User: The target is an IDEAL domain-containing protein from Bacillaceae, possibly a single domain of it.

Target sequence: MNSNFITLKSFEYELNCNCPERHPIYFSAGDILTIEEERRYVDGMGWYVLITINDEYNMFMFLEDIEHLRMKGTICAISDLDLRINYLRFKVNEALDTRDKEAFLIFSSELGKVMNLREGLVS

Starting nanobody, numbered sequentially along the chain: QLQLVESGGGLVQAGGSLRLSCTASGSTYRMGWFRQGPGKEREFVAVIYVLSGSTYYVDSVKGRFTISRDNAKNTLYLQMNSLKSEDTAVYYCAASTGLGFNFDYWGKGTRVTVSS

Modelled complex:
């Protein structure tokens, strides 16, 4: 069950607030998101699920937003991190084989960042 | 600046149908329809998420209204069937480009009047 996610890329999330000033919640690479079982249906937005951030803070996120973050590679299930690293290694090797300098720089940079985050999880 | 332009409003008899359109000038994450009836506050009608294609509706329009989107044209539609006098309102297209509970961009609205 993929209930624990690690943030790979920074993002911001707007809470339900009718405030004239917007103060989104900021997430940084390395933040851990745990999807809890509590959820509410919100007319016009879908299912709103409780998450715990870094075992410290609670907030709700729309399930559609979580899926979007996952599909974009902004967050990754911790159980999938080794697969993500293997994919990035393949892309780096592919870029070398095809002499694609732009792809090499992009994927090698991302690989280094993800490996560093993965290493931070080892106990 | 994202701009939203609605069209398709008009006068229609109860039981009739109408299709609203909304064209966006740029990329969106989530698009929806809201409406404001006479003397009432603006209320949610329907939403579509661009990536997943998932749709959500207020209960009062389920089975009668269908939200859809043409990704190639950046155009949002609301097909309204079996219209009732209670559906009389100004209908607003709304969009967000970010995550969370927000709709930051709004059209000027298109009027729908349902006569009995």
């Amino acid at each position: 069950m993929n209930s624990n996610f690690i943030t790979l890329k920074s993002f911001e999330y707007e809470l339900n607030c009718n405030c004239p000033e917007r103060h989104p919640i900021y997430f940084s690479a390395g933040d851990i998101l745990t999807i809890e079982e509590e959820r509410r249906y919100v007319d016009g937005m879908g299912w709103y699920v409780l998450i715990t951030i870094n075992d410290e803070y609670n907030m709700f996120m729309f399930l559609e937003d979580i899926e979007h973050l996952r599909m974009k590679g902004t967050i990754c299930a911790i159980s999938d991190l080794d697969l993500r690293i293997n994919y990035l290694r393949f892309k780096v090797n592919e870029a070398l084989d095809t002499r694609d300098k732009e792809a090499f720089l992009i994927f090698s940079s991302e690989l280094g960042k993800v490996m560093n985050l993965r290493e931070g999880l080892v106990s | 600046q994202l701009q939203l332009v609605e069209s398709g409003g008009g006068l229609v008899q109860a039981g009739g149908s109408l299709r609203l359109s909304c064209t966006a000038s740029g990329s969106t994450y989530r698009m929806g329809w809201f409406r404001q009836g006479p003397g009432k506050e603006r209320e949610f009608v329907a939403v579509i998420y661009v990536l997943s294609g998932s749709t959500y509706y207020v209960d009062s329009v389920k089975g009668r209204f269908t939200i859809s989107r043409d990704n190639a044209k950046n155009t949002l539609y609301l097909q309204m069937n079996s219209l009732k006098s209670e559906d009389t309102a100004v209908y607003y297209c709304a969009a967000s480009t970010g995550l969370g509970f927000n709709f930051d961009y709004w059209g000027k609205g298109t009027r729908v009047t349902v006569s009995s």

Advisor: Every structure and effect described here comes from computational prediction, not from measurement.

User: What does the swap Y49R do to the nanobody?

Advisor: It is predicted to diminish binding sharply. Binder Y49 hydrogen-bonds to the backbone of target M45 and rests against target E64, whereas the arginine version cannot be placed reliably. Despite the acidic neighbours, this spot seems to need a ring more than a positive charge.

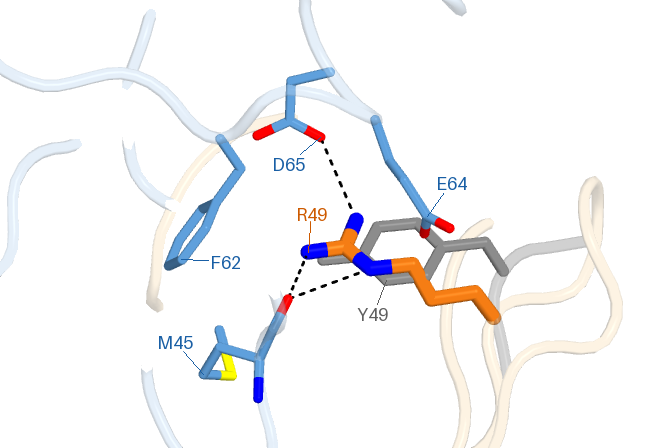
Y49R near target M45, F62, E64 and D65, with the old side chain gray, the new one orange and target residues blue. These views use one predicted model apiece and draw its polar contacts as dashes; the discussion ignores those that don't recur across predictions.

User: What about S52R with S54H?

Advisor: This candidate scores below the start, which remains the running best. Both serines hydrogen-bond to target E64. Binder R52 instead forms a salt bridge there and touches target M71, while binder H54 retains a hydrogen bond. These plausible contacts don't explain the drop.

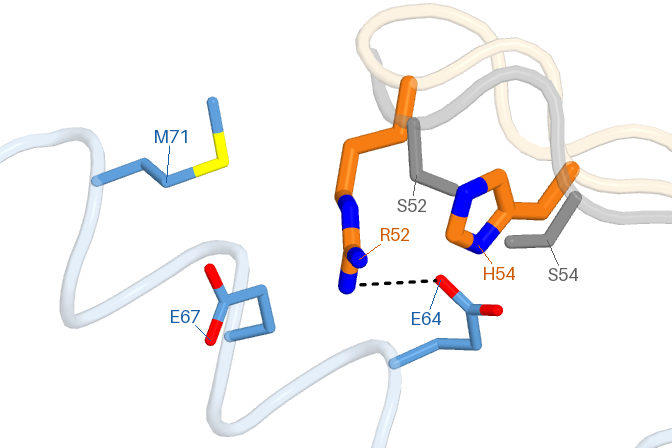
S52R and S54H beside target E64, E67 and M71.

User: And G100Y?

Advisor: Predicted binding is weaker. Binder G100 hydrogen-bonds through its backbone to target D65, and with tyrosine no dependable arrangement emerges. Glycine has no side chain, so it may allow a close approach that a ring obstructs.

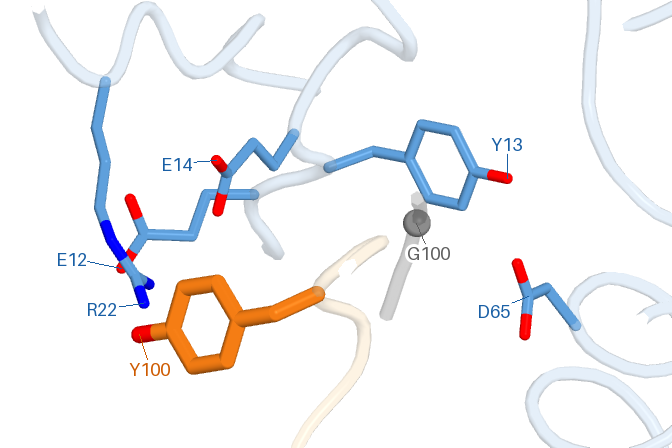
G100Y with target E12, Y13, E14, R22 and D65.

User: How does L99F fare?

Advisor: It scores below the running best. Like leucine, phenylalanine lies against target Y13, D65, H68 and L69 and shares a backbone hydrogen bond with target E14. The unchanged partners offer no explanation, though leucine's shape may fit better.

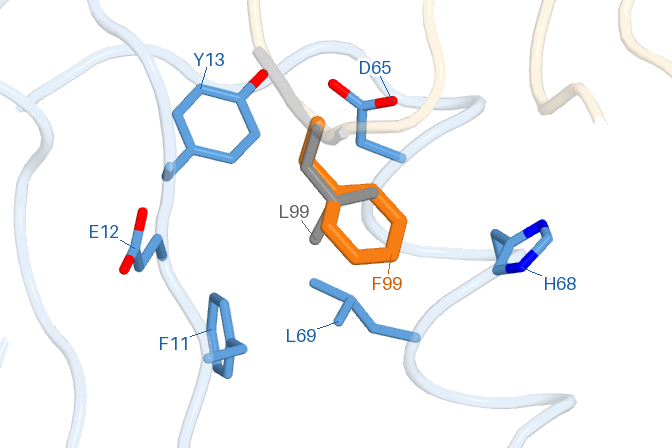
L99F among target F11, Y13, D65, H68 and L69.

User: What happens with Y29F?

Advisor: The swap is predicted to diminish binding. The ring still sits against target D65 and H68, but removing the hydroxyl removes the hydrogen bond to D65. That loss apparently outweighs new contacts from binder L51 to target M71 and K72.

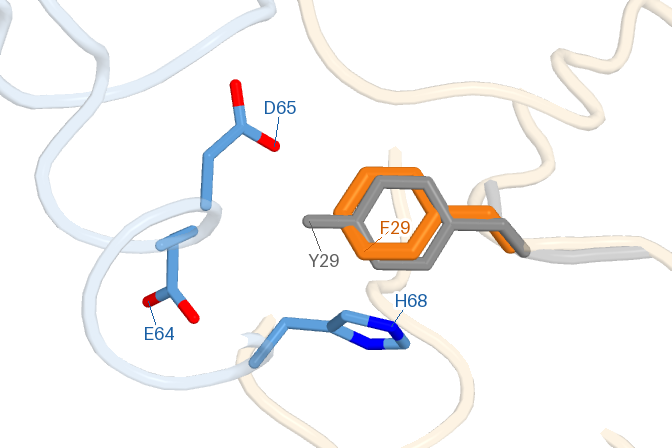
Y29F beside target E64, D65 and H68.

User: And Y49W?

Advisor: Predicted binding is stronger, making this the running best. Tryptophan gives up the hydrogen bond to target M45 but lies against target F62 as well as E64. Binder F44 and V47 now reach target M45, and binder F101 reaches target Y48. Meanwhile binder R30 and F103 leave M45, and R30 loses its salt bridge to target D65. Better hydrophobic packing around the larger ring may more than repay the lost polar bonds.

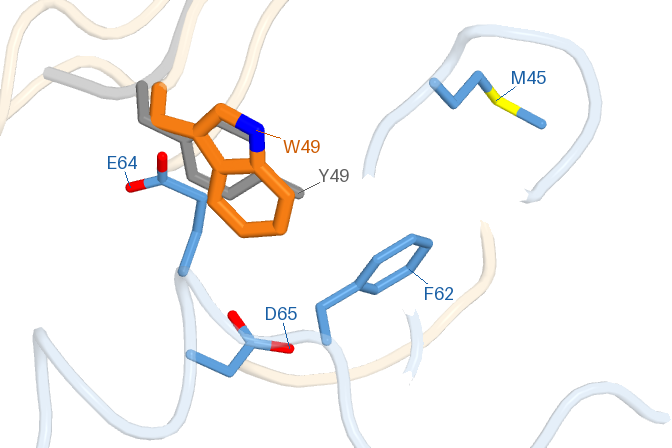
Y49W with target M45, F62, E64 and D65.

User: With W49 in place, what do S52R and L99A do?

Advisor: Together they score far below the running best, and the nanobody sits differently. Binder R52 trades serine's hydrogen bond for salt bridges to target E64 and D65. Binder A99 touches target W47, abandoning leucine's place against target F11, Y13, D65 and L69 and its backbone bond to E14. Losing a hydrophobic anchor could explain the shift, but neither swap is tested alone.

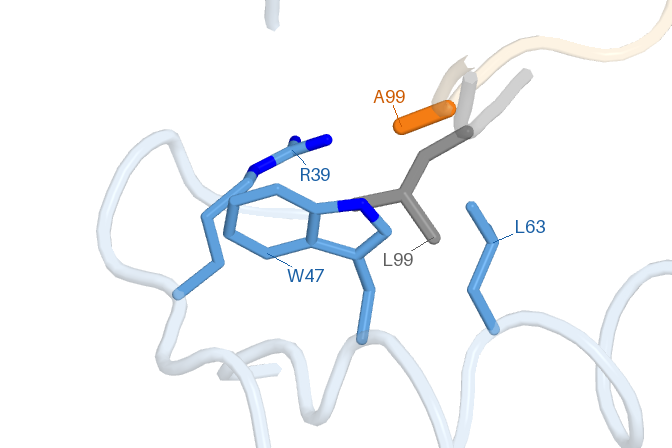
L99A, with the old binder laid onto the new pose, near target R39, W47 and L63.

User: What about W49K with S54H?

Advisor: Predicted binding is much weaker. Binder W49 rests on target F62 and E64, and binder S54 hydrogen-bonds to E64, but the altered nanobody finds no convincing placement. This echoes Y49R and suggests that a flexible cation cannot replace the ring, although S54H may contribute.

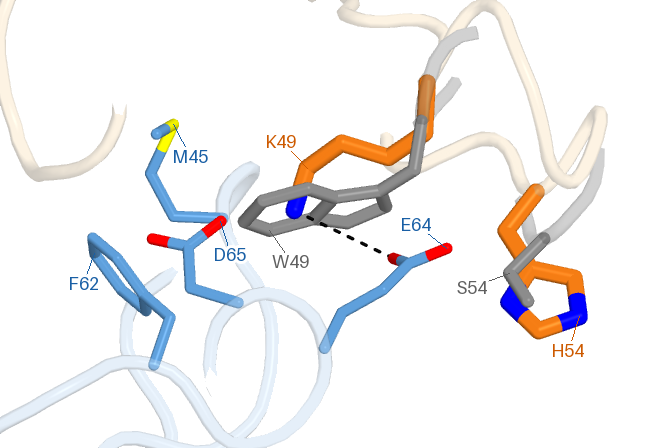
W49K and S54H near target M45, F62, E64 and D65.

User: How does F101Y compare?

Advisor: It scores about level with the running best, so F101 stays. Tyrosine keeps the backbone bond to target E14 and the packing against target N16, V42, Y48 and F62. It also touches target M45 and hydrogen-bonds to D43, perhaps only offsetting the cost of taking its hydroxyl out of water.

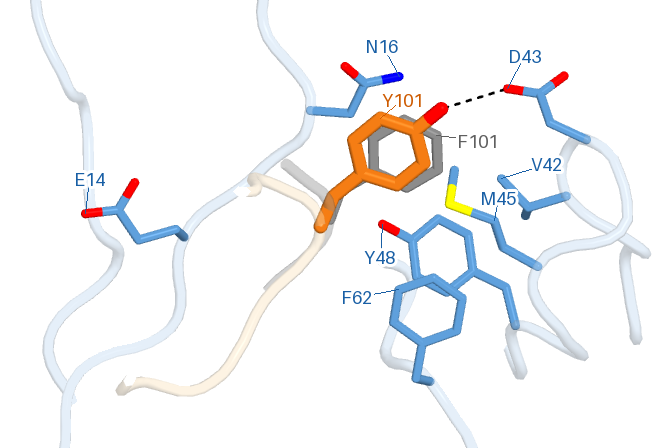
F101Y among target E14, N16, V42, D43, M45, Y48 and F62.

User: And D104H?

Advisor: This swap is predicted to boost binding and is carried forward. Binder D104 pairs with target R22 in the starting design but has no stable partner once W49 is present. Histidine hydrogen-bonds to target E14 and leans on both E14 and R22. Removing a negative charge near a glutamate probably helps too.

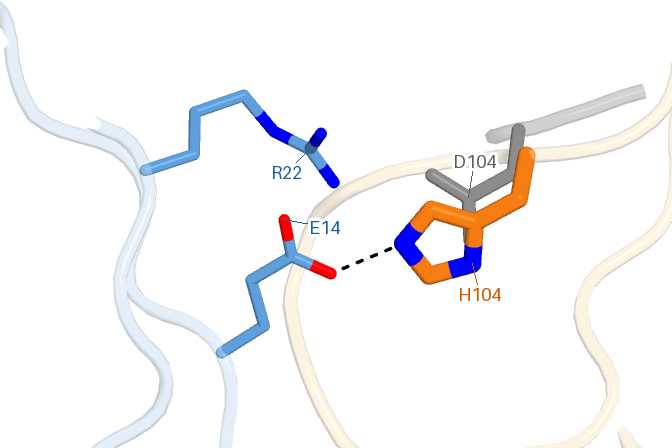
D104H beside target E14 and R22.

User: What does R30I do on top of W49 and H104?

Advisor: The candidate scores far below the running best. Binder R30 only grazes target F62, and isoleucine makes no lasting contact, so the cause may be indirect. Binder W49 loses a hydrogen bond it has by now formed with target D65, binder F101 loses its backbone bond to target E14, and binder D59 comes near the like-charged target D43. Arginine may help hold its neighbours in position.

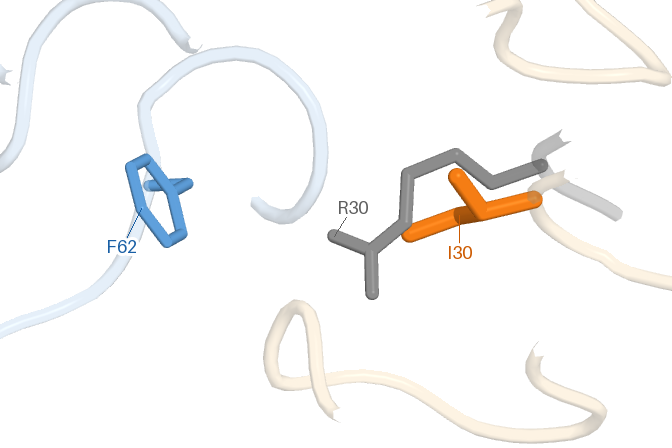
R30I near target F62.

User: What about Y56L with G100A?

Advisor: The pair is predicted to diminish binding greatly. Binder Y56 covers target M45, G46 and E64 and hydrogen-bonds to E64, while leucine merely brushes M45 and G46. Binder A100 loses glycine's backbone bond to target D65. Either loss at this acidic patch could be responsible.

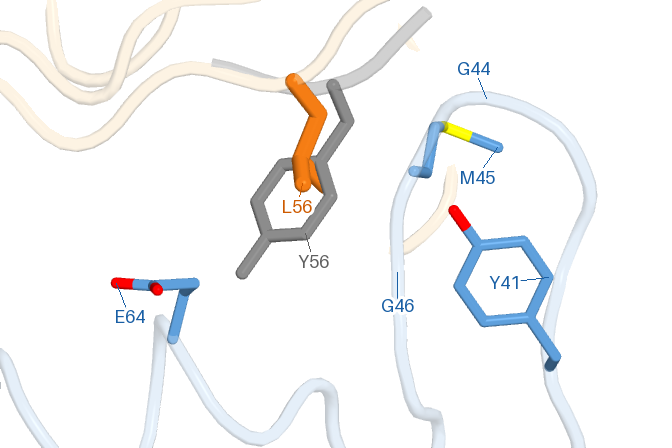
Y56L with target Y41, G44, M45, G46 and E64.

User: And G100D?

Advisor: Predicted binding is far weaker. Where glycine bonds to target D65, aspartate leaves no trustworthy complex to inspect. It would add bulk and negative charge near target E14 and D65, so crowding and repulsion are both plausible.

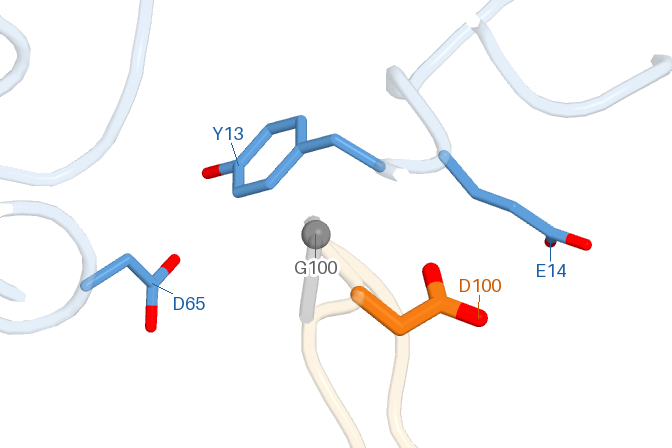
G100D near target Y13, E14 and D65.

User: How does L99N do?

Advisor: It scores below the running best. Asparagine still touches target Y13 and D65 but loses F11, L69 and the backbone bond to E14. A polar amide seems poorly suited to this largely hydrophobic site.

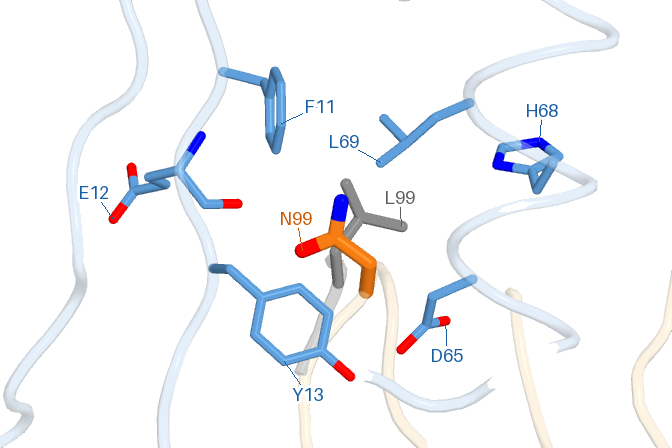
L99N among target F11, Y13, D65, H68 and L69.

User: What comes of Y29H with S54G?

Advisor: This candidate scores above the running best and replaces it. Binder H29 keeps the hydrogen bond to target D65 that phenylalanine could not make, and adds one to target H68. Binder G54 gives up serine's bond to target E64, while binder L51 gains contact with target H68, M71 and K72. The nanobody may settle better along this helix, but the credit cannot be divided between the swaps.

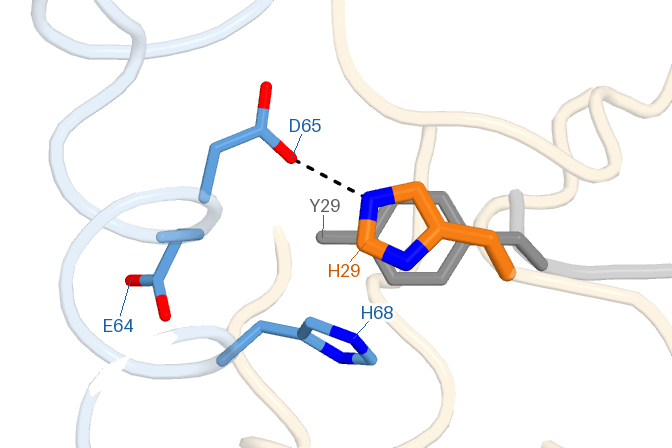
Y29H beside target E64, D65 and H68.

User: And S52T?

Advisor: Predicted binding is essentially unchanged, so S52 stays. Both residues hydrogen-bond to target E64 and touch E67. Threonine also reaches target H68 and M71 without evident benefit, suggesting that the shared hydroxyl matters more than the extra methyl.

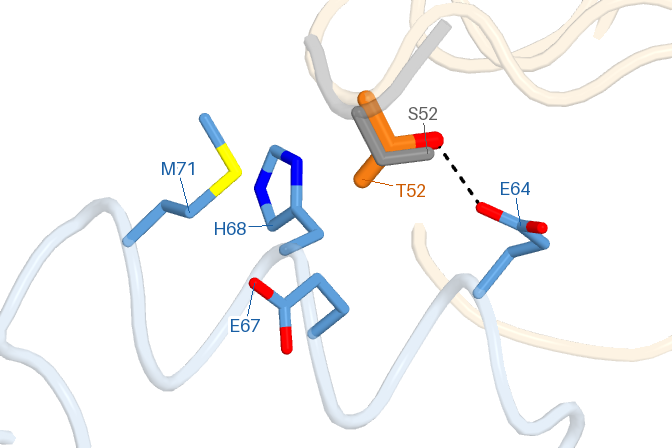
S52T with target E64, E67, H68 and M71.

User: Which design comes out best overall?

Advisor: The one carrying Y29H, Y49W, S54G and D104H. Its predicted binding is much stronger than the start's, with moderate confidence in the modelled interface.

Final sequence: QLQLVESGGGLVQAGGSLRLSCTASGSTHRMGWFRQGPGKEREFVAVIWVLSGGTYYVDSVKGRFTISRDNAKNTLYLQMNSLKSEDTAVYYCAASTGLGFNFHYWGKGTRVTVSS

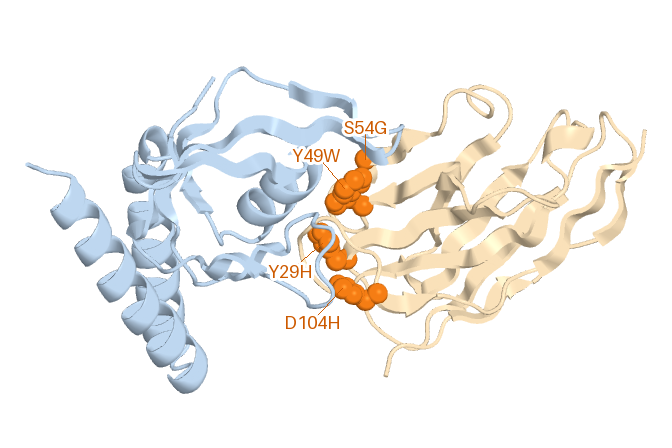
The whole final complex, with the target pale blue, the binder pale orange and side chains that differ from the start as orange spheres.

User: What does this target want from a binder?

Advisor: The predictions favor hydrophobic anchors surrounded by neutral hydrogen-bonding groups. Binder W49 supplies a broad ring against target F62, binder L99 fits beside target F11, Y13 and L69, and phenylalanine or tyrosine at binder position 101 covers target V42 and F62. Positions 99 and 101 also hold target E14 through their backbones, while binder F44, V47 and Y56 gather around target M45.

The target's acidic residues appear to suit hydroxyls and histidines: binder S52 and Y56 at E64, binder H29 at D65, and binder H104 at E14. The predictions also favor keeping binder G100 for its close backbone approach, and R30 despite its scant direct contact.

On the binder, they disfavor a positive charge at 49, a side chain at 100, smaller, polar or aromatic replacements for L99, and a ring at 29 that cannot hydrogen-bond. Extra contacts or salt bridges alone do not ensure stronger predicted binding.